Researcher: The target is a tRNA(adenine(34)) deaminase from Mollicutes.

Target sequence: MKEFDEILEILIQEAKKALINHDIPVSACIIDQNNNIISLSYNTNQKEKSISNHAEINVVNNVIKKLDNLNLTNYKLISTLEPCQMCYAAISYSKIRDIYYLLDSIKFGITNKYSINDININLVQIKNRKKQEEYHKILNNFFCKKR

Starting nanobody: QVQLQESGGGLVQAGGSLTLSCAVSGLSDYLRQMGWFRQAPGKEREFVAAILTFVDKTYYTDSVKGRFTISRDNAKNTVFLQMNSLKPEDTAVYYCAASEIVPINHDQLNTLPYYWGQGTQVTVSS

This is the structural model for those sequences.
Amino acid sequence: MKEFDEILEILIQEAKKALINHDIPVSACIIDQNNNIISLSYNTNQKEKSISNHAEINVVNNVIKKLDNLNLTNYKLISTLEPCQMCYAAISYSKIRDIYYLLDSIKFGITNKYSINDININLVQIKNRKKQEEYHKILNNFFCKKR
Amino acid sequence: QVQLQESGGGLVQAGGSLTLSCAVSGLSDYLRQMGWFRQAPGKEREFVAAILTFVDKTYYTDSVKGRFTISRDNAKNTVFLQMNSLKPEDTAVYYCAASEIVPINHDQLNTLPYYWGQGTQVTVSS
Repeated sequence: MKEFDEILEILIQEAKKALINHDIPVSACIIDQNNNIISLSYNTNQKEKSISNHAEINVVNNVIKKLDNLNLTNYKLISTLEPCQMCYAAISYSKIRDIYYLLDSIKFGITNKYSINDININLVQIKNRKKQEEYHKILNNFFCKKR
Repeated sequence: QVQLQESGGGLVQAGGSLTLSCAVSGLSDYLRQMGWFRQAPGKEREFVAAILTFVDKTYYTDSVKGRFTISRDNAKNTVFLQMNSLKPEDTAVYYCAASEIVPINHDQLNTLPYYWGQGTQVTVSS
């Protein structure tokens, strides 16, 4: 719990970088067994004109390239926003079993849209009200401006 | 491909000040931290300070807190270590280091993959 406070602070700051390219302000990281961040990215969907360039997929692909290994069993993923179905599937192909997120996504989140069977992935919302409120403001501001 | 070049080492009296600099060249956009380690004679290399390249966060080992300040020149890709109130126990070879990894757990910093400079000697006399 307390070790996630510093990671969440970093993730919230990273998510703001997506705003430069009018991307949804989402970020994700992959941490090792010692909770060090080994990959960190933000949403680059608009920046790269790519449907699949979500923060979660960016960090998975980056770690796979760095390790030259498709199997990330010993790593965990932390995201500011609940992964969508596409990102959840990509994460599961990498053998990551632990996924943490700060805010749920009512419209696109995997837990809201579909039943998840037989994957043995531990999908956990991080309980941190202060960080959730801080990030919620950033996300709301983005969607209000887009309207 | 990343190359690190330190400068600014030397001999200084106790209580004095010294500024180390480290120029980073080559393809470096993926680096997440830069920092300094030191190695005193007969001892293992130890973490001194680090700065993240993408957010405003710095880290220091306890023995240098309040005396050393790490900073970065964003335009020149250069990292500085300002060392004030120097003590004889600060005598060491100081190494510039850079990594793709964001250090959250300081206890295992020496096990992370780093790019290393060649080192610069700092000697603090009584």

Every structure and effect on binding here is a computed prediction, not a measurement.

Researcher: Numbering sequentially along each chain, the first trial is R32->L in the binder's CDR1. The arginine lies against target L40 and hydrogen-bonds to its backbone, close to target K17. What happens?

Modeller: The swap is predicted to improve binding and gives the new working design. Leucine rests on target I38, while binder Y30 gains contact with target K66. Removing a positive charge near K17 probably relieves repulsion, and leucine suits the nonpolar strand surface.

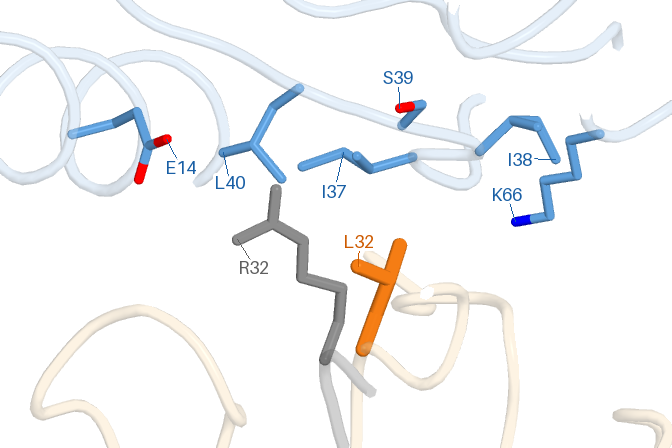
R32->L near target I38, L40 and K66, with the old side chain gray, the new one orange and target residues blue. Each close-up shows one of several predicted models, with close polar atoms joined by dashes; a bond that most other predictions lack is treated as absent in the text.

Researcher: What about F54->Y in CDR2? The phenylalanine touches target I10 and L40, and its backbone hydrogen-bonds to target K17.

Modeller: The modelled interaction gets weaker. Tyrosine keeps those contacts, so they don't explain the result. Its hydroxyl may be poorly accommodated beside these nonpolar residues.

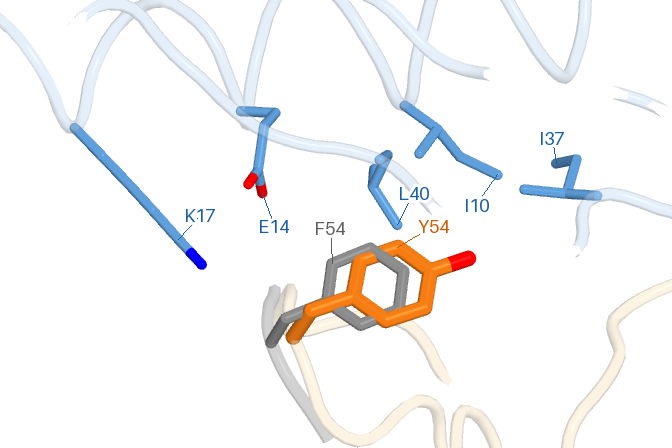
F54->Y with target I10, K17 and L40.

Researcher: Also in CDR2, L52 leans on target I10. How does L52->N fare?

Modeller: It is about level by the score, so leucine stays. Asparagine has no lasting target contact, and binder Y59 loses its hydrogen bond to target E6. New contacts from binder H106 to E6, and from binder I104 to the backbone of target N35, may compensate.

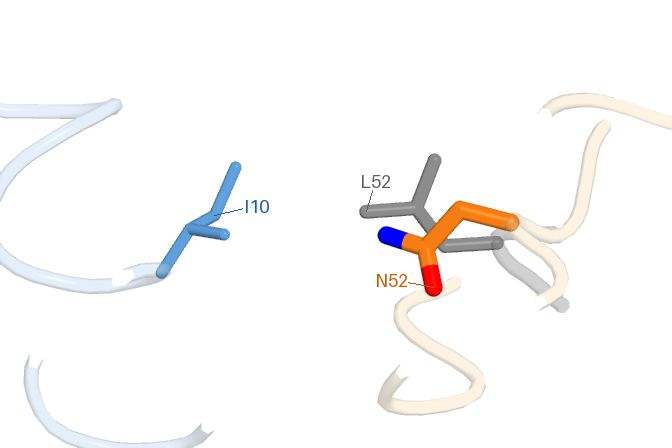
L52->N with target I10.

Researcher: Next, L32->Y comes with H106->P in CDR3. The leucine sits on target I38, and the histidine only grazes target E6.

Modeller: The pair is far inferior by the score, and no reliable binding pose emerges. Tyrosine could crowd the strand, or proline could distort the loop; this trial cannot separate them.

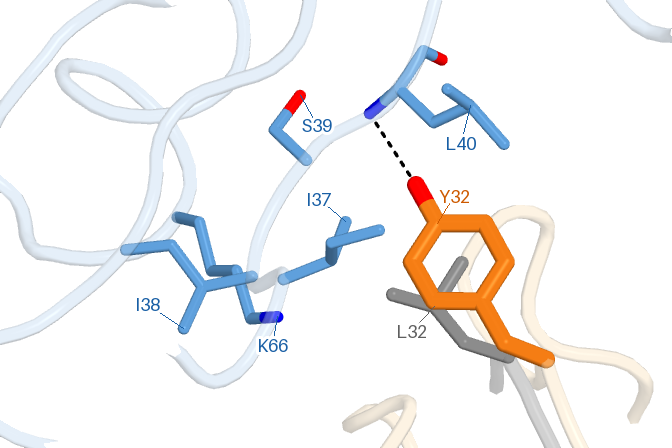
L32->Y with target I37, I38 and L40.

Researcher: And V55->N in CDR2, where valine contacts target Q13?

Modeller: Predicted binding hardly changes, and the swap is not kept. Asparagine makes no stable contact, and both binder K57's salt bridge to target E9 and binder Y59's hydrogen bond to target E6 disappear. Those contacts seem dispensable in this design.

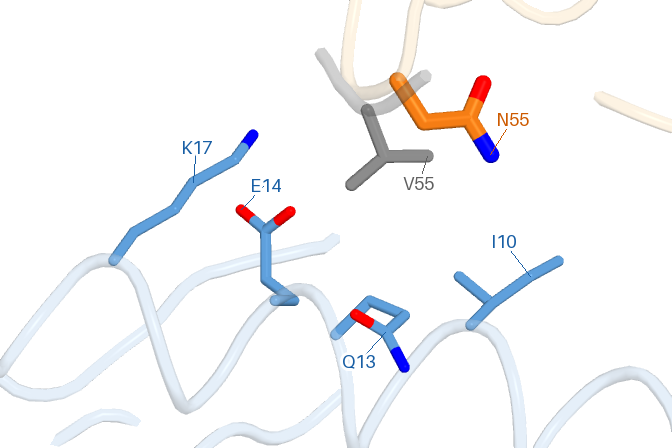
V55->N with target I10, Q13 and E14.

Researcher: What does L32->W do on its own, replacing the leucine against target I38?

Modeller: It is predicted to impair binding severely, leaving no trustworthy pose. With the tyrosine trial, this suggests that position 32 has room for leucine but not for a broad, rigid ring.

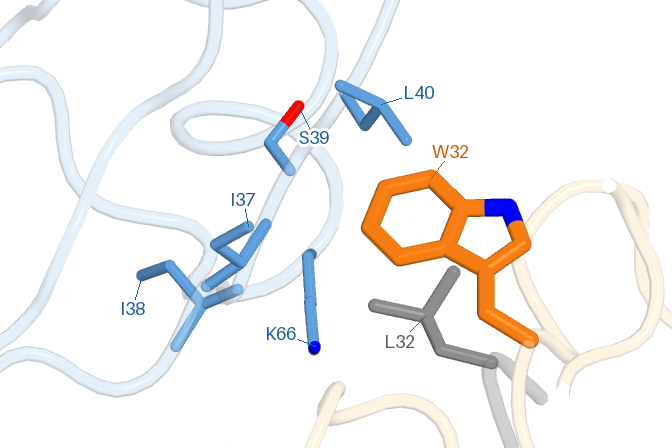
L32->W with target I37, I38 and L40.

Researcher: Now F54->W is combined with P103->Y and I104->V in CDR3. F54 contacts target I10, K17 and L40, P103 brushes target N36, and I104 rests on target E6 and I7.

Modeller: The modelled interaction gets much weaker, and the binder's placement becomes uncertain. Added bulk, an altered loop shape or reduced packing at 104 could each contribute, but no single swap can be blamed.

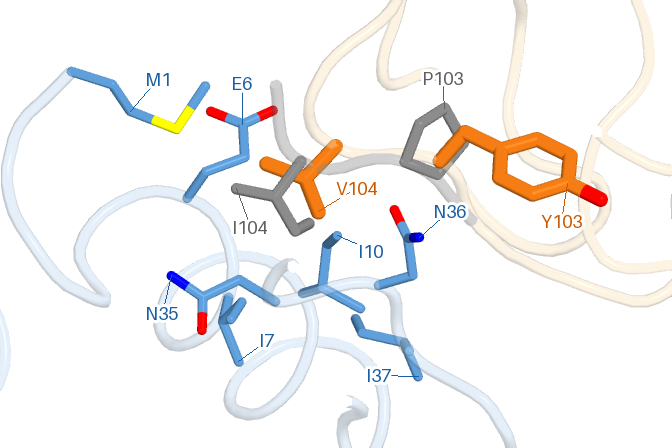
I104->V and P103->Y with target E6, I7 and N36.

Researcher: How about K57->F in CDR2 with E100->F in CDR3? The lysine touches target E6 and I10 and forms a salt bridge with target E9. The glutamate lies against target K66, hydrogen-bonding to it through the binder backbone.

Modeller: This variant is inferior by the score. F57 lies on E6 and E9 without a salt bridge, while F100 keeps the K66 contacts. Both swaps remove a charge facing an opposite one, a plausible cost, though their shares are unknown.

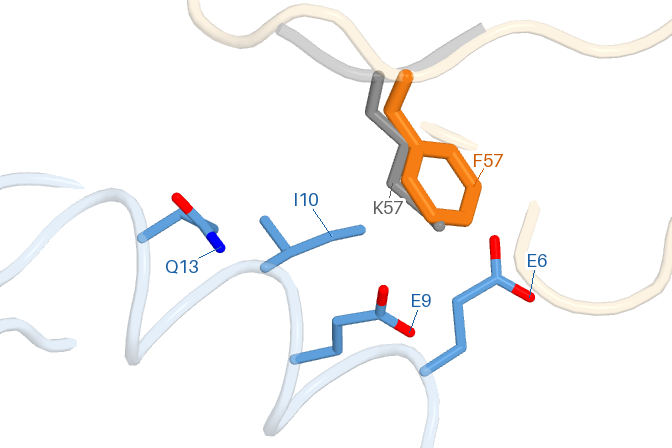
K57->F with target E6, E9 and I10.

Researcher: In CDR1, Y30 lies against target K66. What comes of Y30->Q?

Modeller: The swap is predicted to impair binding. Glutamine scarcely reaches K66. The ring probably gives the lysine's long side chain a flat surface that a flexible amide cannot supply.

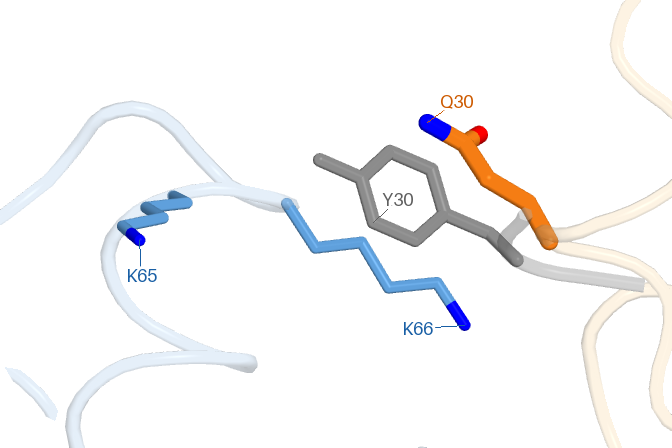
Y30->Q with target K65 and K66.

Researcher: Consider I101->T, P103->G and T111->R together in CDR3. I101 touches target N36 and I38, P103 skims N36, and T111 has no regular target contact.

Modeller: The modelled interaction gets stronger, and all three enter the working design. T101 retains I38, G103 still only skims N36, and R111 makes no lasting contact. Elsewhere, binder L32 gains target L40, K57 forms a salt bridge with target E6, and Q108 hydrogen-bonds to the backbone of target N34. A slimmer, more flexible loop may settle better, but no swap is isolated.

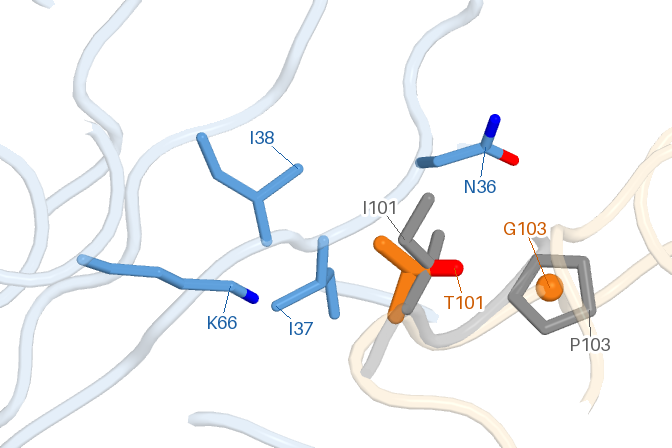
I101->T and P103->G with target N36, I37 and I38.

Researcher: Q108 in CDR3 hydrogen-bonds to the backbone of target N34 and N35, and both touches and hydrogen-bonds to target N36. What about Q108->N?

Modeller: The two are comparable by the score, so glutamine remains. The shorter amide loses the N35 bond but holds N34 and N36, which apparently suffices. Binder L32 also loses target L40.

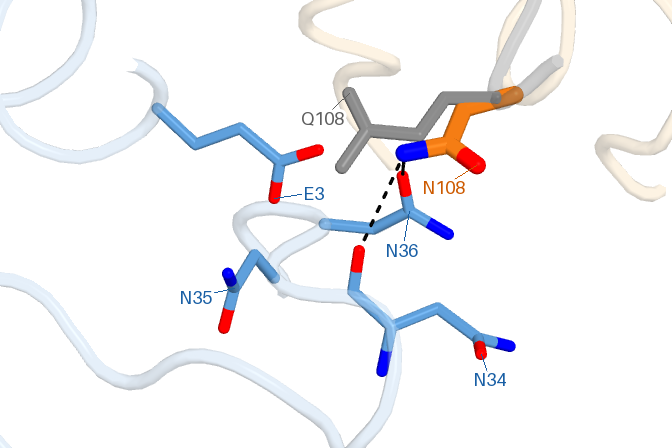
Q108->N with target N34, N35 and N36.

Researcher: And D56->Q in CDR2, where aspartate is in marginal contact with target Q13?

Modeller: The modelled interaction stays much the same, and the swap is dropped. Glutamine is just as peripheral, so the charge here probably matters little.

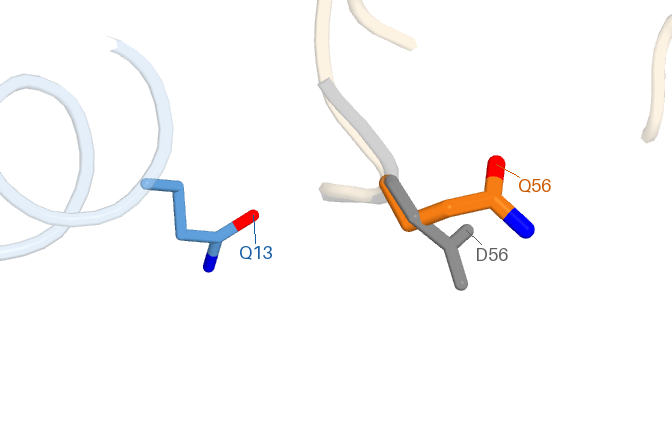
D56->Q with target Q13.

Researcher: What does Q108->S do, given glutamine's hydrogen bonds to target N34, N35 and N36?

Modeller: It leaves predicted binding essentially unchanged and is not adopted. Serine keeps only the hydrogen bond to N36. All three residues tried here make that bond, so a small polar group may be enough.

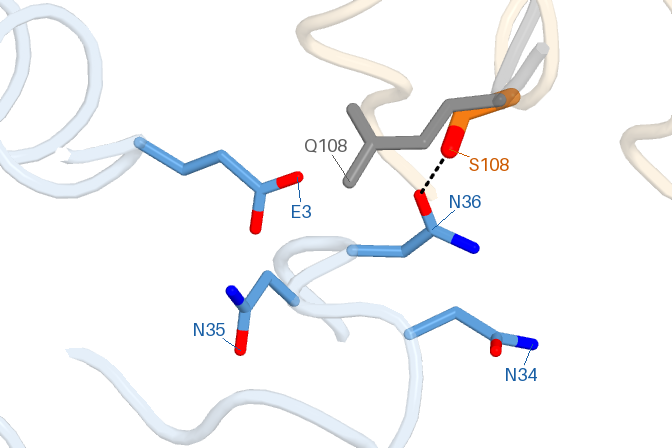
Q108->S with target N34, N35 and N36.

Researcher: V102 in CDR3 rests on target I37, and their backbones hydrogen-bond. How does V102->I compare?

Modeller: It is roughly even by the score, so valine stays. Isoleucine preserves both interactions, while binder L32 gains target I38 and T101 shifts from I38 to target N36. Either branched side chain seems to suit this strand-like pairing.

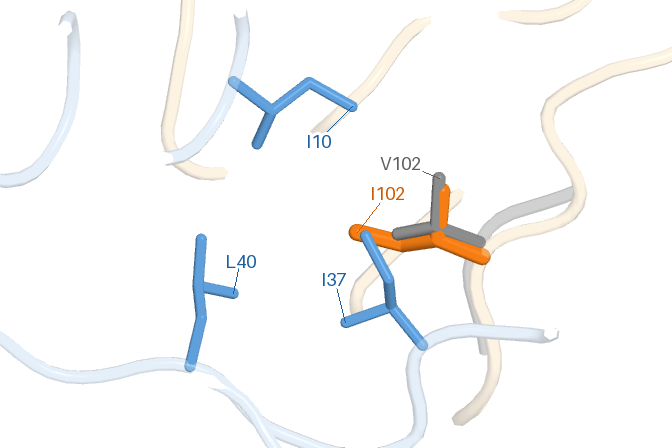
V102->I with target I10, I37 and L40.

Researcher: Next door, T101 presses on target I38. What about T101->S?

Modeller: It is superior by the score and joins the working design. Serine only brushes target N36, I37 and I38, but binder L32 now rests on I38. Losing the methyl group may let the leucine settle there, although that contact also appears with V102->I without a predicted benefit.

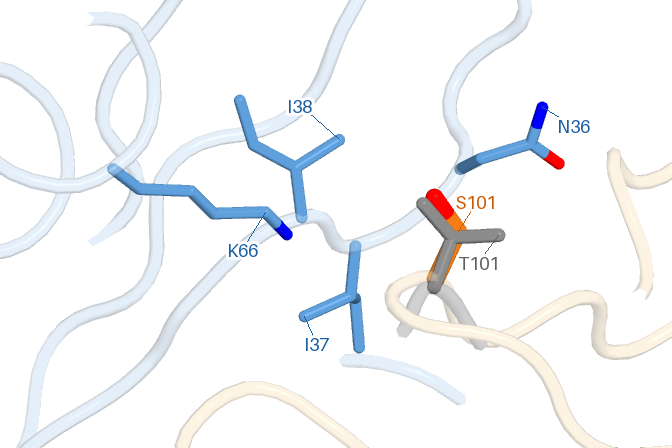
T101->S with target N36, I37 and I38.

Researcher: Now S101->T comes with I104->H. The serine lightly touches target N36, I37 and I38, and the isoleucine lies on target E6 and I7.

Modeller: The modelled interaction gets weaker. T101 returns to I38, and H104 keeps the packing while adding hydrogen bonds to E6 and the backbone of target N35. Binder Y59 loses its packing on E6, and Q108 its bond to N35. Undoing the serine swap could account for the decline, so histidine's own effect is unclear.

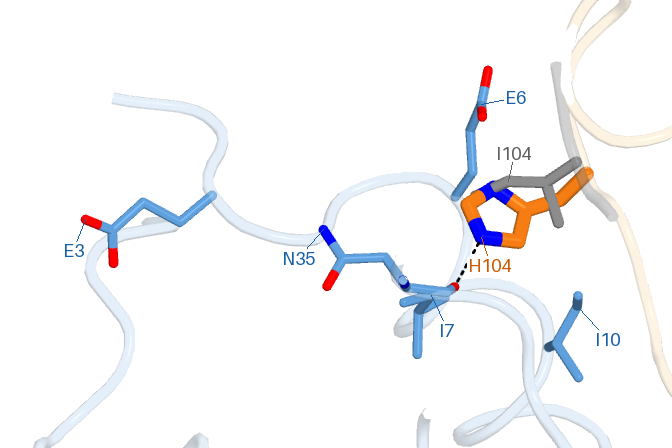
I104->H with target E6, I7 and N35.

Researcher: What about F54->V with V102->I? F54 touches target I10 and L40, with a backbone hydrogen bond to target K17, and V102 pairs with target I37.

Modeller: The combination is predicted to improve binding and becomes the working design. V54 keeps K17 and L40 but leaves I10. Binder V55 gains target I10 and E14, and D56's backbone hydrogen-bonds to target Q13. I102 behaves as valine does. Since V102->I alone is neutral in an earlier design, F54->V is the likelier cause, perhaps by letting CDR2 approach the helix more closely.

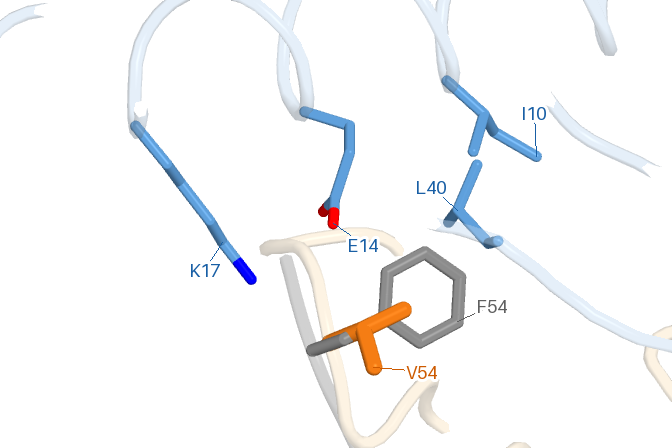
F54->V with target I10, E14, K17 and L40.

Researcher: And L52->I, where leucine leans on target I10?

Modeller: That is inferior by the score, so leucine stays. Isoleucine still touches I10, but binder V54 loses its hydrogen bond to target K17 while gaining target Q13 and E14. Binder L32 moves from target I38 to L40, and Y30 loses target K66. Since asparagine is tolerated here in an earlier design, branching near the backbone may be the problem, nudging the loops out of place.

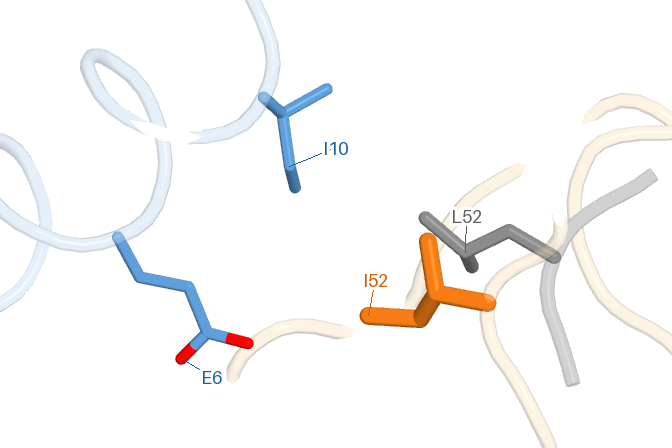
L52->I with target E6 and I10.

Researcher: Which design is best overall?

Modeller: The one carrying R32->L, F54->V, V102->I, P103->G, T111->R and serine in place of the original I101. It is far superior to the start by the score, with a confidently predicted interface.

Final sequence: QVQLQESGGGLVQAGGSLTLSCAVSGLSDYLLQMGWFRQAPGKEREFVAAILTVVDKTYYTDSVKGRFTISRDNAKNTVFLQMNSLKPEDTAVYYCAASESIGINHDQLNRLPYYWGQGTQVTVSS

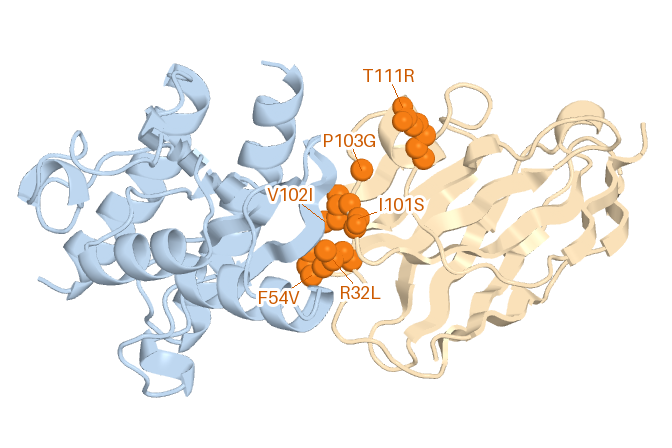
The final complex, with the target pale blue, the binder pale orange and side chains that differ from the start as orange spheres.

Researcher: What does this target want from a binder?

Modeller: The predictions favor compact nonpolar side chains along the target's strand: leucine at binder position 32 on I38, valine at 54 on L40, and valine or isoleucine at 102, paired backbone to backbone with I37. A small serine is favored at 101. At the strand's N36, binder 108 can be glutamine, asparagine or serine.

Against the target's first helix, the best model places binder L52 and V55 on I10, I104 on E3 and E6, Y59 on E6, and a positive K57 between E6 and E9. Positions 52, 55 and 56 tolerate polar amides in the designs tested. At target K66, the predictions favor the ring of binder Y30, with E100 alongside.

They argue against arginine or a large ring at binder 32, tyrosine at 54, isoleucine at 52, glutamine at 30, and replacing both K57 and E100 with phenylalanine. Overall, they favor side chains that let the loops fit together over added bulk.